# Side-chain preferences of a minibinder against a bacterial ATPase domain

A tryptophan on one of the target's helices marks the site studied here, a mostly helical surface where nonpolar side chains lie among charged ones. The target is a bacterial histidine kinase/HSP90-like ATPase domain-containing protein, of which the sequence shown may be a single domain. The binder has 64 residues and meets it with two helices and their connecting loop. All structures and changes in binding come from computation, not experiment.

Target sequence: MSAKSIHLNASMKYWDEFIAFIDEVCATTDLSSTKSYRLKLAAEELLSNIVRSSESNCEVTGLLSSLELSSRVVIEKDSHSLEVLFSDNAPQFDPQFDQRDTPSHIEHHVSARPIGGLGLYLVQDSVDAISYEFVDGRNRYMLMMELEPIPQ

Starting binder: MSKKKKKKLKERYKFTEKRFKRSVEHFEFLINAGEVTDKEIELFLLNRPEFIEELKQIKKELKK

The two are predicted to dock like this:
């Protein structure tokens, strides 16, 4: 599958369009059903964080962020994967995925955590790999799912 | 509260409801497929109050 993309304001108004893009990526890529639902769970949580932040900031500044979603299938040597890229022009926000410490137990006090913070742990645990960078004034989040090996 | 602000809050409520429903549907599939760990169940359940508190907050604001 070739790369595909959409680029729209990060707004509740376009939620259905972003969701349709994610659903189409899952439907047209050779993901297992389990990985498809894991990707949807993660991508929609990440998407919602971006949209909510954009809407909140818009109430102060009058400007919505823009968000580009794109996907590509990567085929290299013994590797076959789907990459979904989120690229937004919101203020820099590093989720610190590489410094994760997933809550170790249910005894973590939920009331002591900021609203929305636990969603990023769920995103991280749902996908096969995740990364973040801030480049050219944009936050870039990459979700990766391993695909079935191509028969030799 | 202005008519425009009230309309925006109603949009946020509907938006949050849709997100909640979809996340539950996705996770239910994973549970039914037997593809989740105890840790993942804990993370998902801890994430649910965040949706509920957001909905409660919006309803509270709409009453003003």
């Amino acid at each position: 599958m070739s790369a595909k993309s959409i680029h729209l304001n990060a707004s509740m108004k376009y939620w259905d369009e972003f969701i349709a893009f994610i659903d189409e990526v899952c439907a047209t890529t050779d993901l297992s059903s389990t990985k498809s639902y894991r990707l949807k769970l993660a991508a929609e949580e990440l998407l919602s964080n971006i949209v909510r932040s954009s809407e909140s900031n818009c109430e102060v500044t009058g400007l919505l962020s823009s968000l580009e979603l794109s996907s590509r299938v990567v085929i290299e040597k013994d590797s076959h994967s789907l990459e979904v890229l989120f690229s937004d022009n919101a203020p820099q926000f590093d989720p610190q995925f590489d410094q994760r410490d997933t809550p170790s137990h249910i005894e973590h006090h939920v009331s002591a955590r900021p609203i929305g913070g636990l969603g990023l742990y769920l995103v991280q645990d749902s996908v096969d790999a995740i990364s973040y960078e801030f480049v050219d004034g944009r936050n870039r989040y990459m979700l990766m799912m391993e695909l079935e090996p191509i028969p030799q | 509260m202005s008519k425009k602000k009230k309309k925006k809050l109603k949009e946020r409520y509907k938006f949050t409801e849709k997100r909640f429903k979809r996340s539950v549907e996705h996770f239910e599939f994973l549970i039914n497929a037997g593809e989740v760990t105890d840790k993942e169940i804990e993370l998902f359940l801890l994430n649910r109050p965040e949706f509920i508190e957001e909905l409660k907050q919006i309803k509270k604001e709409l009453k003003k």

Mutations always refer to the binder. Each variant is built from, and compared with, the working design, meaning the best design up to that point.

## 1. Positions 42 and 44

Together, p.Glu42Gln and p.Phe44Gln are predicted to be damaging, and neither is kept. Both lie in the second helix, where position 42 has no steady partner before or after. Phe44 grazes the target's Leu41 and Leu122, whereas glutamine hydrogen-bonds to the target's Arg113. The pose shifts and binder Glu40 loses its salt bridge to target Arg38. A polar group may suit the leucine patch poorly.

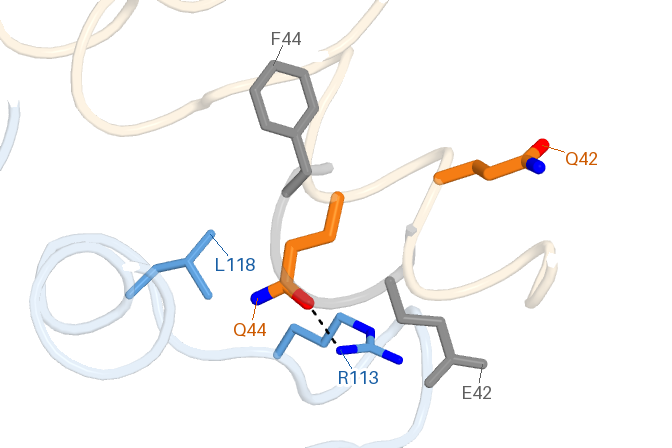
The p.Phe44Gln and p.Glu42Gln variant near target Arg113 and Leu118, with the old binder laid onto the new pose (old side chains gray, new ones orange, target residues blue). Here and below, any dashes link polar atoms that lie close in one sampled model; the description keeps to bonds found in a majority of the models.

## 2. Positions 15 and 53

With p.Phe15Ala and p.Glu53Gln, predicted affinity decreases, so the working design stands. Phe15, in the first helix, rests against the target's Met12, Trp15, Val51 and Arg52; alanine only just reaches Met12. Binder Lys8 also loses its salt bridge to target Glu55. Since position 53 has no steady contact in either form, removal of the ring is the likelier cause.

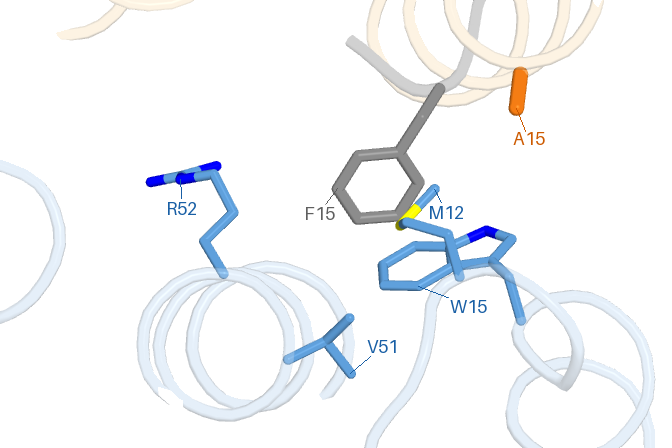
Binder p.Phe15Ala beside target Met12, Trp15, Val51 and Arg52.

## 3. Positions 35 and 42

Predicted binding is essentially unchanged by p.Glu35Asp and p.Glu42Asn, and the pair is set aside. In the loop, Glu35 lies against the target's Thr34 and makes a backbone hydrogen bond with its Arg38. The shorter aspartate keeps both, adding a hydrogen bond to Thr34 and a salt bridge to Arg38, while Asn42 brushes target Glu107. Such polar contacts may gain little over contact with water.

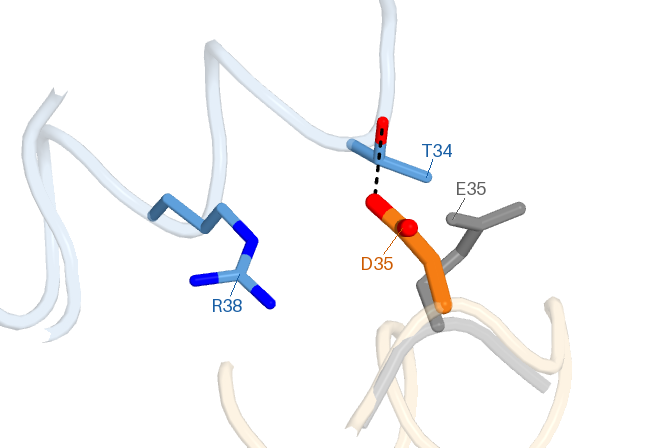
Binder p.Glu35Asp beside target Thr34 and Arg38.

## 4. Positions 43 and 44

The mutations p.Leu43Val and p.Phe44Met are predicted to be tolerated, without a gain that would carry them forward. Leu43 lies on the target's Pro103, Tyr121 and Asp125; valine sits instead on Leu118, Tyr121 and Leu122. Met44 also settles on target Leu122. This part of the second helix seems to accept different nonpolar shapes.

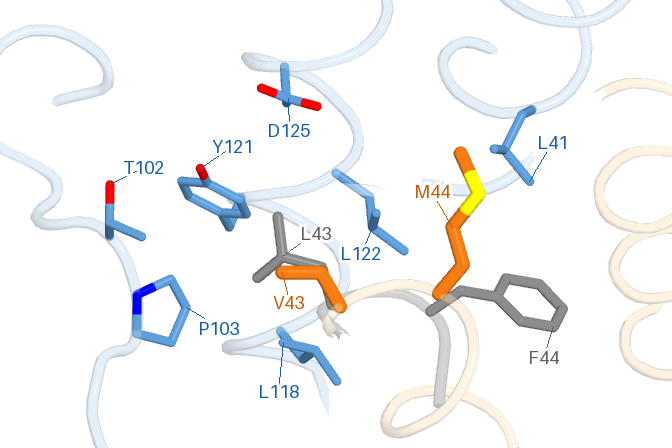
Binder p.Leu43Val and p.Phe44Met among target Leu41, Pro103, Leu118, Tyr121, Leu122 and Asp125.

## 5. Position 12

On its own, p.Arg12His leaves predicted affinity about where it was and is not retained. Arginine and histidine both lean on the target's Met12 from the first helix. The arginine has no salt bridge to lose, which may explain why its charge is dispensable.

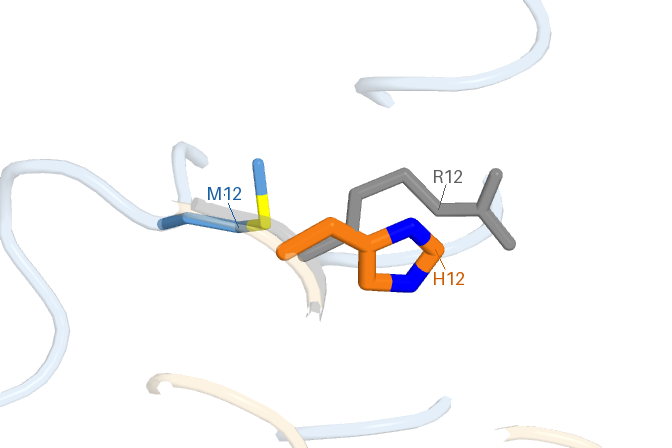
Binder p.Arg12His beside target Met12.

## 6. Positions 15 and 22

The variant carrying p.Phe15Tyr and p.Arg22Val is predicted to bind far more weakly and is discarded. It yields no reliable pose, so its contacts cannot be read. Valine cannot make the salt bridges that Arg22, in the first helix, forms with target Asp23 and Glu44, and tyrosine brings a hydroxyl to a largely nonpolar pocket. Either or both could be responsible.

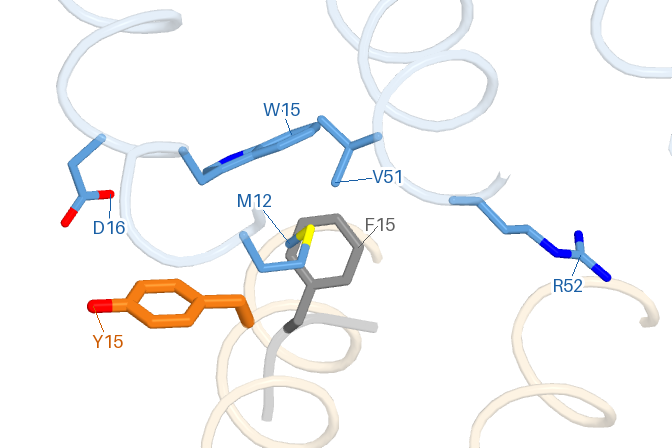
Binder p.Phe15Tyr with target Met12, Trp15, Asp16, Val51 and Arg52.

## 7. Positions 15 and 35

Combining p.Phe15Trp with p.Glu35Asp is predicted to be advantageous, and this variant becomes the working design. The larger indole ring keeps the phenylalanine's contacts with target Met12, Trp15, Val51 and Arg52 and extends to Ser48. Asp35 again adds a salt bridge to target Arg38. Because Asp35 brings no gain in variant 3, fuller packing by tryptophan is a plausible explanation, although neither mutation is tested alone.

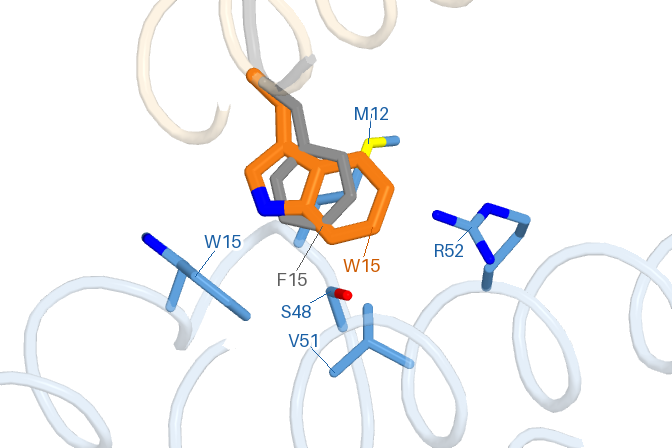
Binder p.Phe15Trp beside target Met12, Trp15, Ser48, Val51 and Arg52.

## 8. Positions 11 and 54

Introducing p.Glu11Asp and p.Glu54Gln makes little difference to predicted binding, and the working design stays. In the first helix, shortening Glu11 loosens its contact with target Met12. In the second, Gln54 still lies against target Arg52 but lacks the glutamate's salt bridge. Both interactions appear to be secondary.

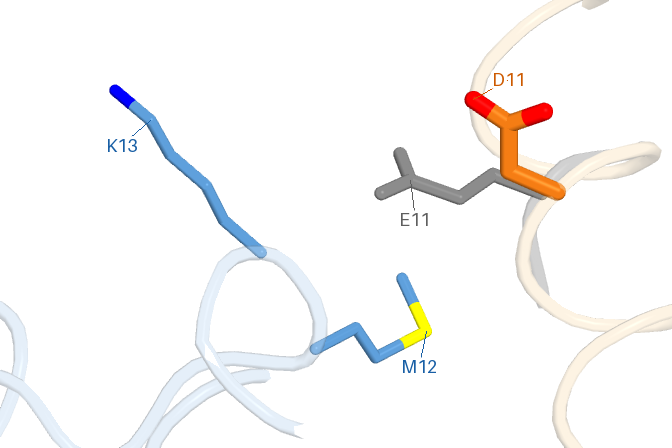
Binder p.Glu11Asp beside target Met12 and Lys13.

## 9. Position 50

The single mutation p.Glu50Gln is predicted to be neutral and is not adopted. Glu50, in the second helix, accepts a hydrogen bond from the backbone of target Leu118, whereas glutamine merely skims the target loop at Ile115 and Gly116. Binder Glu54 also loses its salt bridge to target Arg52, again at no evident cost.

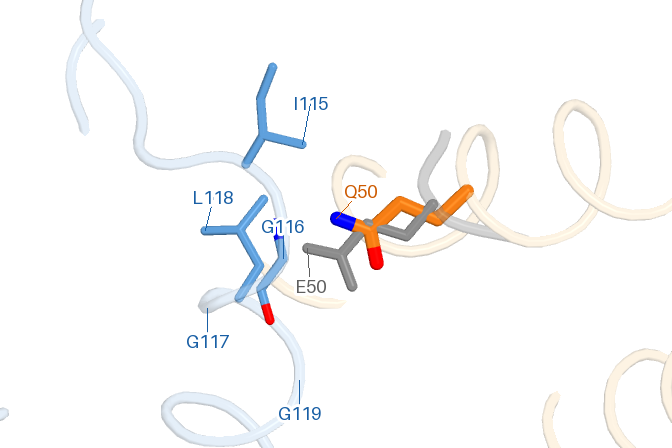
Binder p.Glu50Gln beside target Ile115, Gly116, Gly117, Leu118 and Gly119.

## 10. Positions 35 and 40

Predicted affinity holds roughly steady with p.Asp35Thr and p.Glu40Gln, which are not kept. Both binder acids give up salt bridges to target Arg38, though Thr35 preserves the backbone hydrogen bond and the packing on target Thr34. Glu40 also sits near the like charge of target Asp125, to which glutamine can hydrogen-bond. Relief of that repulsion may offset the lost attraction.

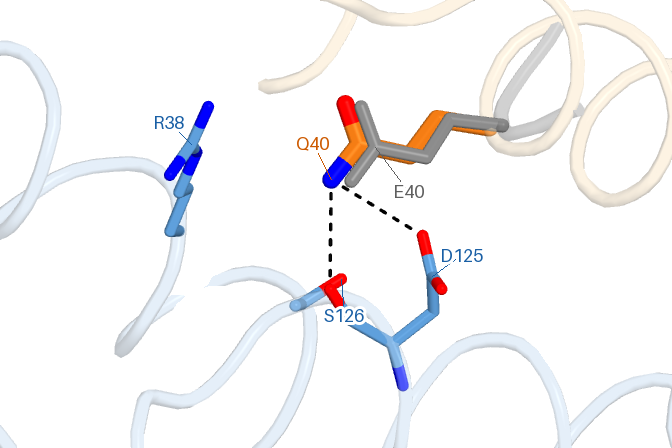
Binder p.Glu40Gln beside target Arg38, Asp125 and Ser126.

## 11. Positions 26 and 35

The pairing of p.His26Asn and p.Asp35Glu is expected to hurt binding and is rejected. His26, in the first helix, lies across the target's Tyr37, Lys40 and Leu41 and hydrogen-bonds to its Glu44. The smaller asparagine retains only Tyr37 and Leu41. Glu35, meanwhile, lacks the salt bridge to target Arg38. As other variants tolerate changes at 35, poorer coverage at 26 is the more probable cause.

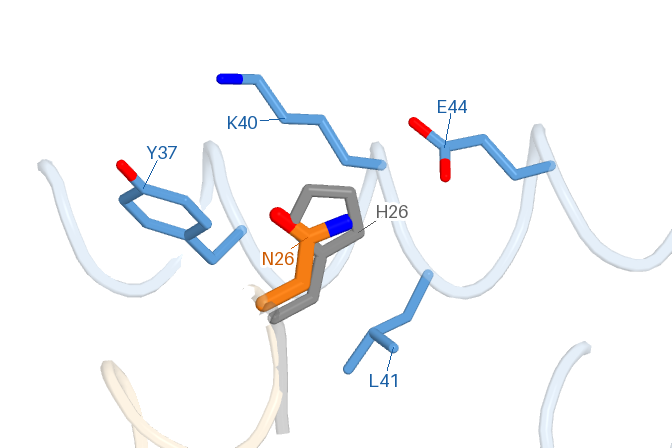
Binder p.His26Asn beside target Tyr37, Lys40, Leu41 and Glu44.

## 12. Positions 8 and 27

Predicted binding is reduced by p.Lys8Asp and p.Phe27Leu, so neither first-helix mutation is carried forward. Lys8 touches target Met12 and pairs with Glu55; aspartate, short and of the same charge as that glutamate, does neither. Leu27 loses the phenylalanine's light contact with target Leu41, and binder Leu43 leaves target Tyr121 and Leu122. The cost could arise in either region.

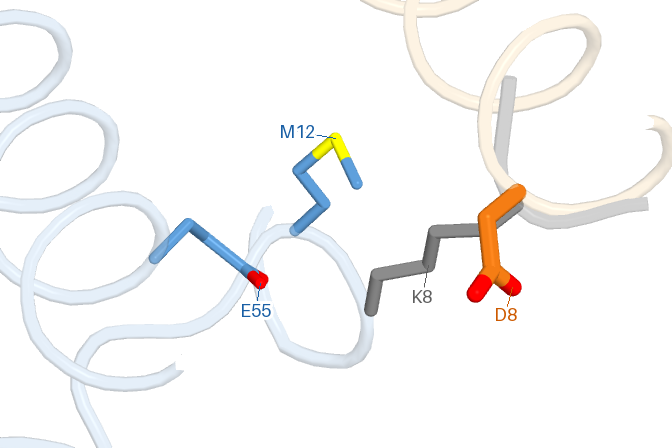
Binder p.Lys8Asp with target Met12 and Glu55.

## 13. Position 47

With p.Asn47Arg alone, predicted affinity increases, and the variant becomes the working design. Asn47, in the second helix, scarcely reaches the target's Glu45, Leu118 and Gly119. Arginine forms a salt bridge with Glu45 and lies against Leu122. Its long aliphatic stem and charged tip seem well matched to a leucine beside an acid, enough to outweigh the nearby positive charge of target Arg52 and the loss of binder His26's hydrogen bond.

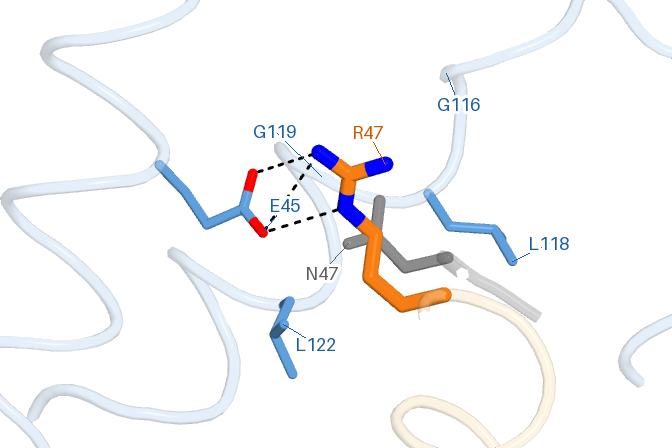
Binder p.Asn47Arg beside target Glu45, Gly116, Leu118, Gly119 and Leu122.

## 14. Positions 8 and 27

The combination of p.Lys8Arg and p.Phe27Tyr is predicted to be tolerated but offers no advantage, leaving the working design in place. Arg8 trades the lysine's contacts with target Met12 and Glu55 for a salt bridge to Glu59. Tyr27 packs on target Leu41 and Leu122, where phenylalanine only brushes the former. Unlike variant 12, this one conserves both the positive charge and the ring, which may be why it holds up.

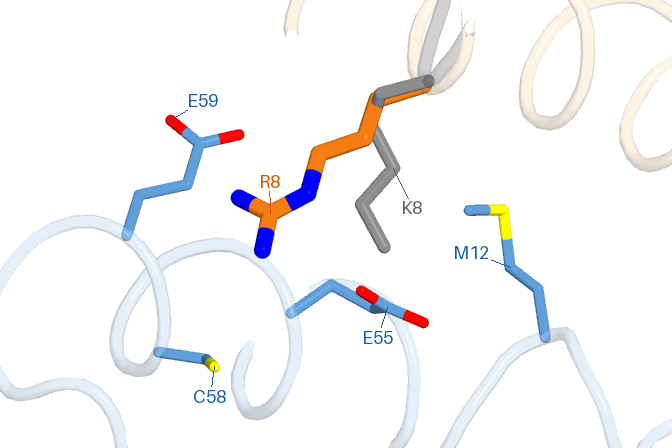
Binder p.Lys8Arg with target Met12, Glu55, Cys58 and Glu59.

## 15. Position 23

A binder with p.Ser23Lys is predicted to bind more weakly, and serine is retained. From the first helix, Ser23 makes only glancing contact with target Leu41 and Glu45. Lysine packs on Leu41, hydrogen-bonds to its backbone and forms a salt bridge with Glu45, so the contacts do not explain the loss. Possibly it is costly to bury another cation where binder Arg47 already engages that glutamate.

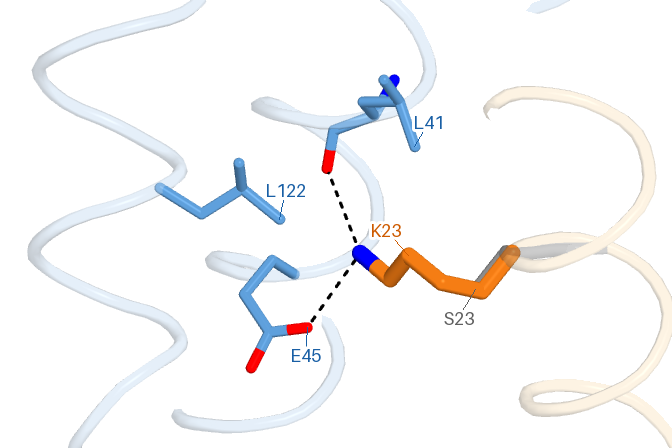
Binder p.Ser23Lys beside target Leu41, Glu45 and Leu122.

## 16. Positions 23 and 26

When p.Ser23Lys is joined by p.His26Ile, predicted affinity falls below that of the working design, which remains. Lys23 again reaches target Leu41 and Glu45, while isoleucine covers the same target Tyr37, Lys40 and Leu41 as histidine. Lysine alone is predicted to hurt, so this result says little against isoleucine.

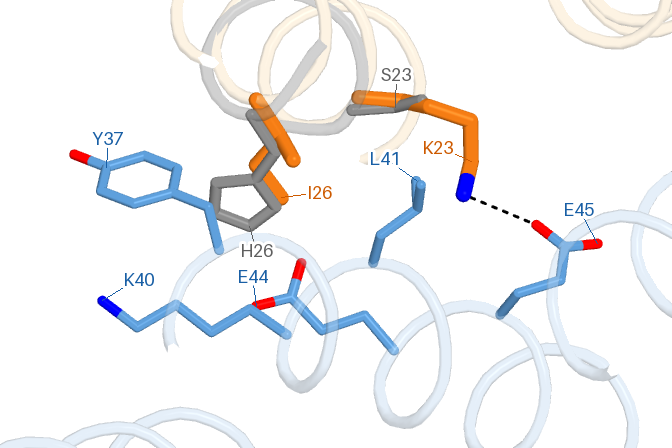
Binder p.His26Ile and p.Ser23Lys beside target Tyr37, Lys40, Leu41, Glu44 and Glu45.

## 17. Positions 26 and 44

Predicted binding is improved by p.His26Ile with p.Phe44Tyr, and both enter the working design. Ile26 offers a wholly nonpolar surface to target Tyr37, Leu41 and the stem of Lys40. Tyr44 packs on target Leu41 and Leu122, whereas phenylalanine only grazes Leu122. Better burial around Leu41 may account for the gain, despite the loss of Asp35's backbone hydrogen bond in the binder loop, but the credit cannot be divided between the mutations.

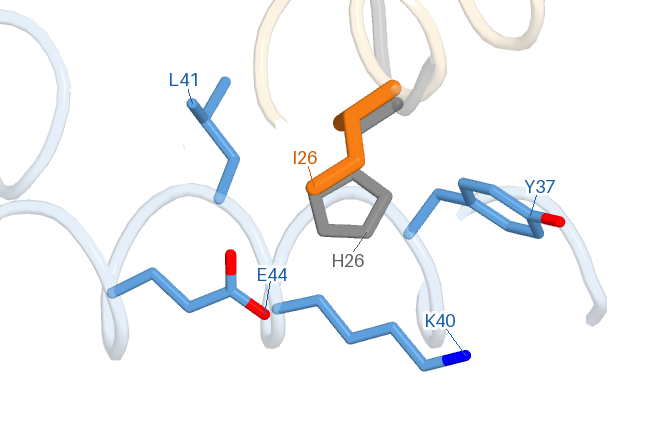
Binder p.His26Ile beside target Tyr37, Lys40, Leu41 and Glu44.

## 18. Positions 22 and 40

Together, p.Arg22Tyr and p.Glu40Arg are predicted to be severely damaging and are not kept. Tyr22 packs on target Ile19, Lys40 and Glu44 and hydrogen-bonds to Asp23, but forfeits the arginine's salt bridges to both acids. Arg40 pairs with target Asp125 while bringing a like charge near Arg38. Both variants that replace Arg22 suffer large predicted losses, which points to its importance, although each carries a second mutation.

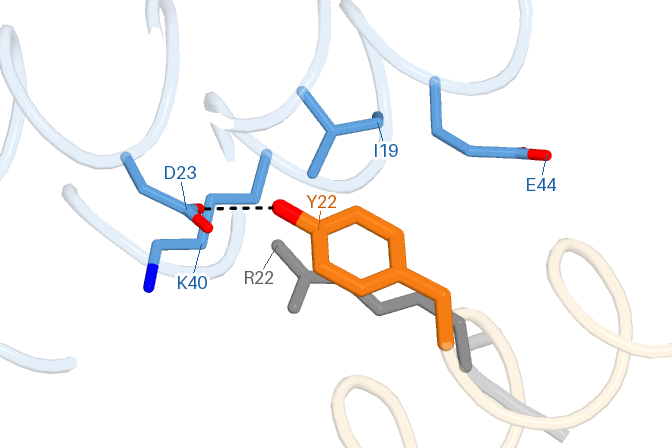
Binder p.Arg22Tyr beside target Ile19, Asp23, Lys40 and Glu44.

## The resulting design and what the target favors

The best design overall is variant 17, which carries p.Phe15Trp, p.His26Ile, p.Glu35Asp, p.Phe44Tyr and p.Asn47Arg. It is predicted to bind far more tightly than the starting binder, with a confidently modelled interface.

Final binder: MSKKKKKKLKERYKWTEKRFKRSVEIFEFLINAGDVTDKEIELYLLRRPEFIEELKQIKKELKK

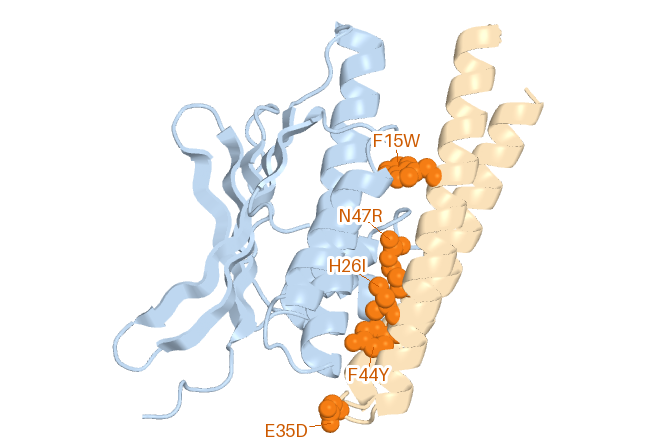
The whole final complex, with the target pale blue, the binder pale orange and the side chains that differ from the start as orange spheres.

The predictions favor a large aromatic side chain at binder position 15, preferably tryptophan, against target Met12, Trp15 and Val51. They also favor nonpolar cover over target Tyr37, Leu41 and Leu122, supplied by isoleucine at binder position 26, rings at 27 and 44, and an aliphatic residue at 43. Binder Phe29 and Leu30 extend this packing but are never varied.

Among charged residues, the predictions favor arginine at binder position 47, facing target Glu45, and, less directly, arginine at 22, bridging target Asp23 and Glu44. A positive charge at binder position 8 appears suitable, while 11, 12, 35, 50 and 54 seem permissive, and 40 accepts glutamine.

The predictions argue against lysine at binder position 23. On the evidence of paired mutations, they also discourage replacing Arg22, placing alanine or possibly tyrosine at 15, polar amides at 26 or 44, an acid at 8 combined with loss of the ring at 27, and possibly arginine at 40. An added salt bridge does not by itself ensure tighter predicted binding on this surface.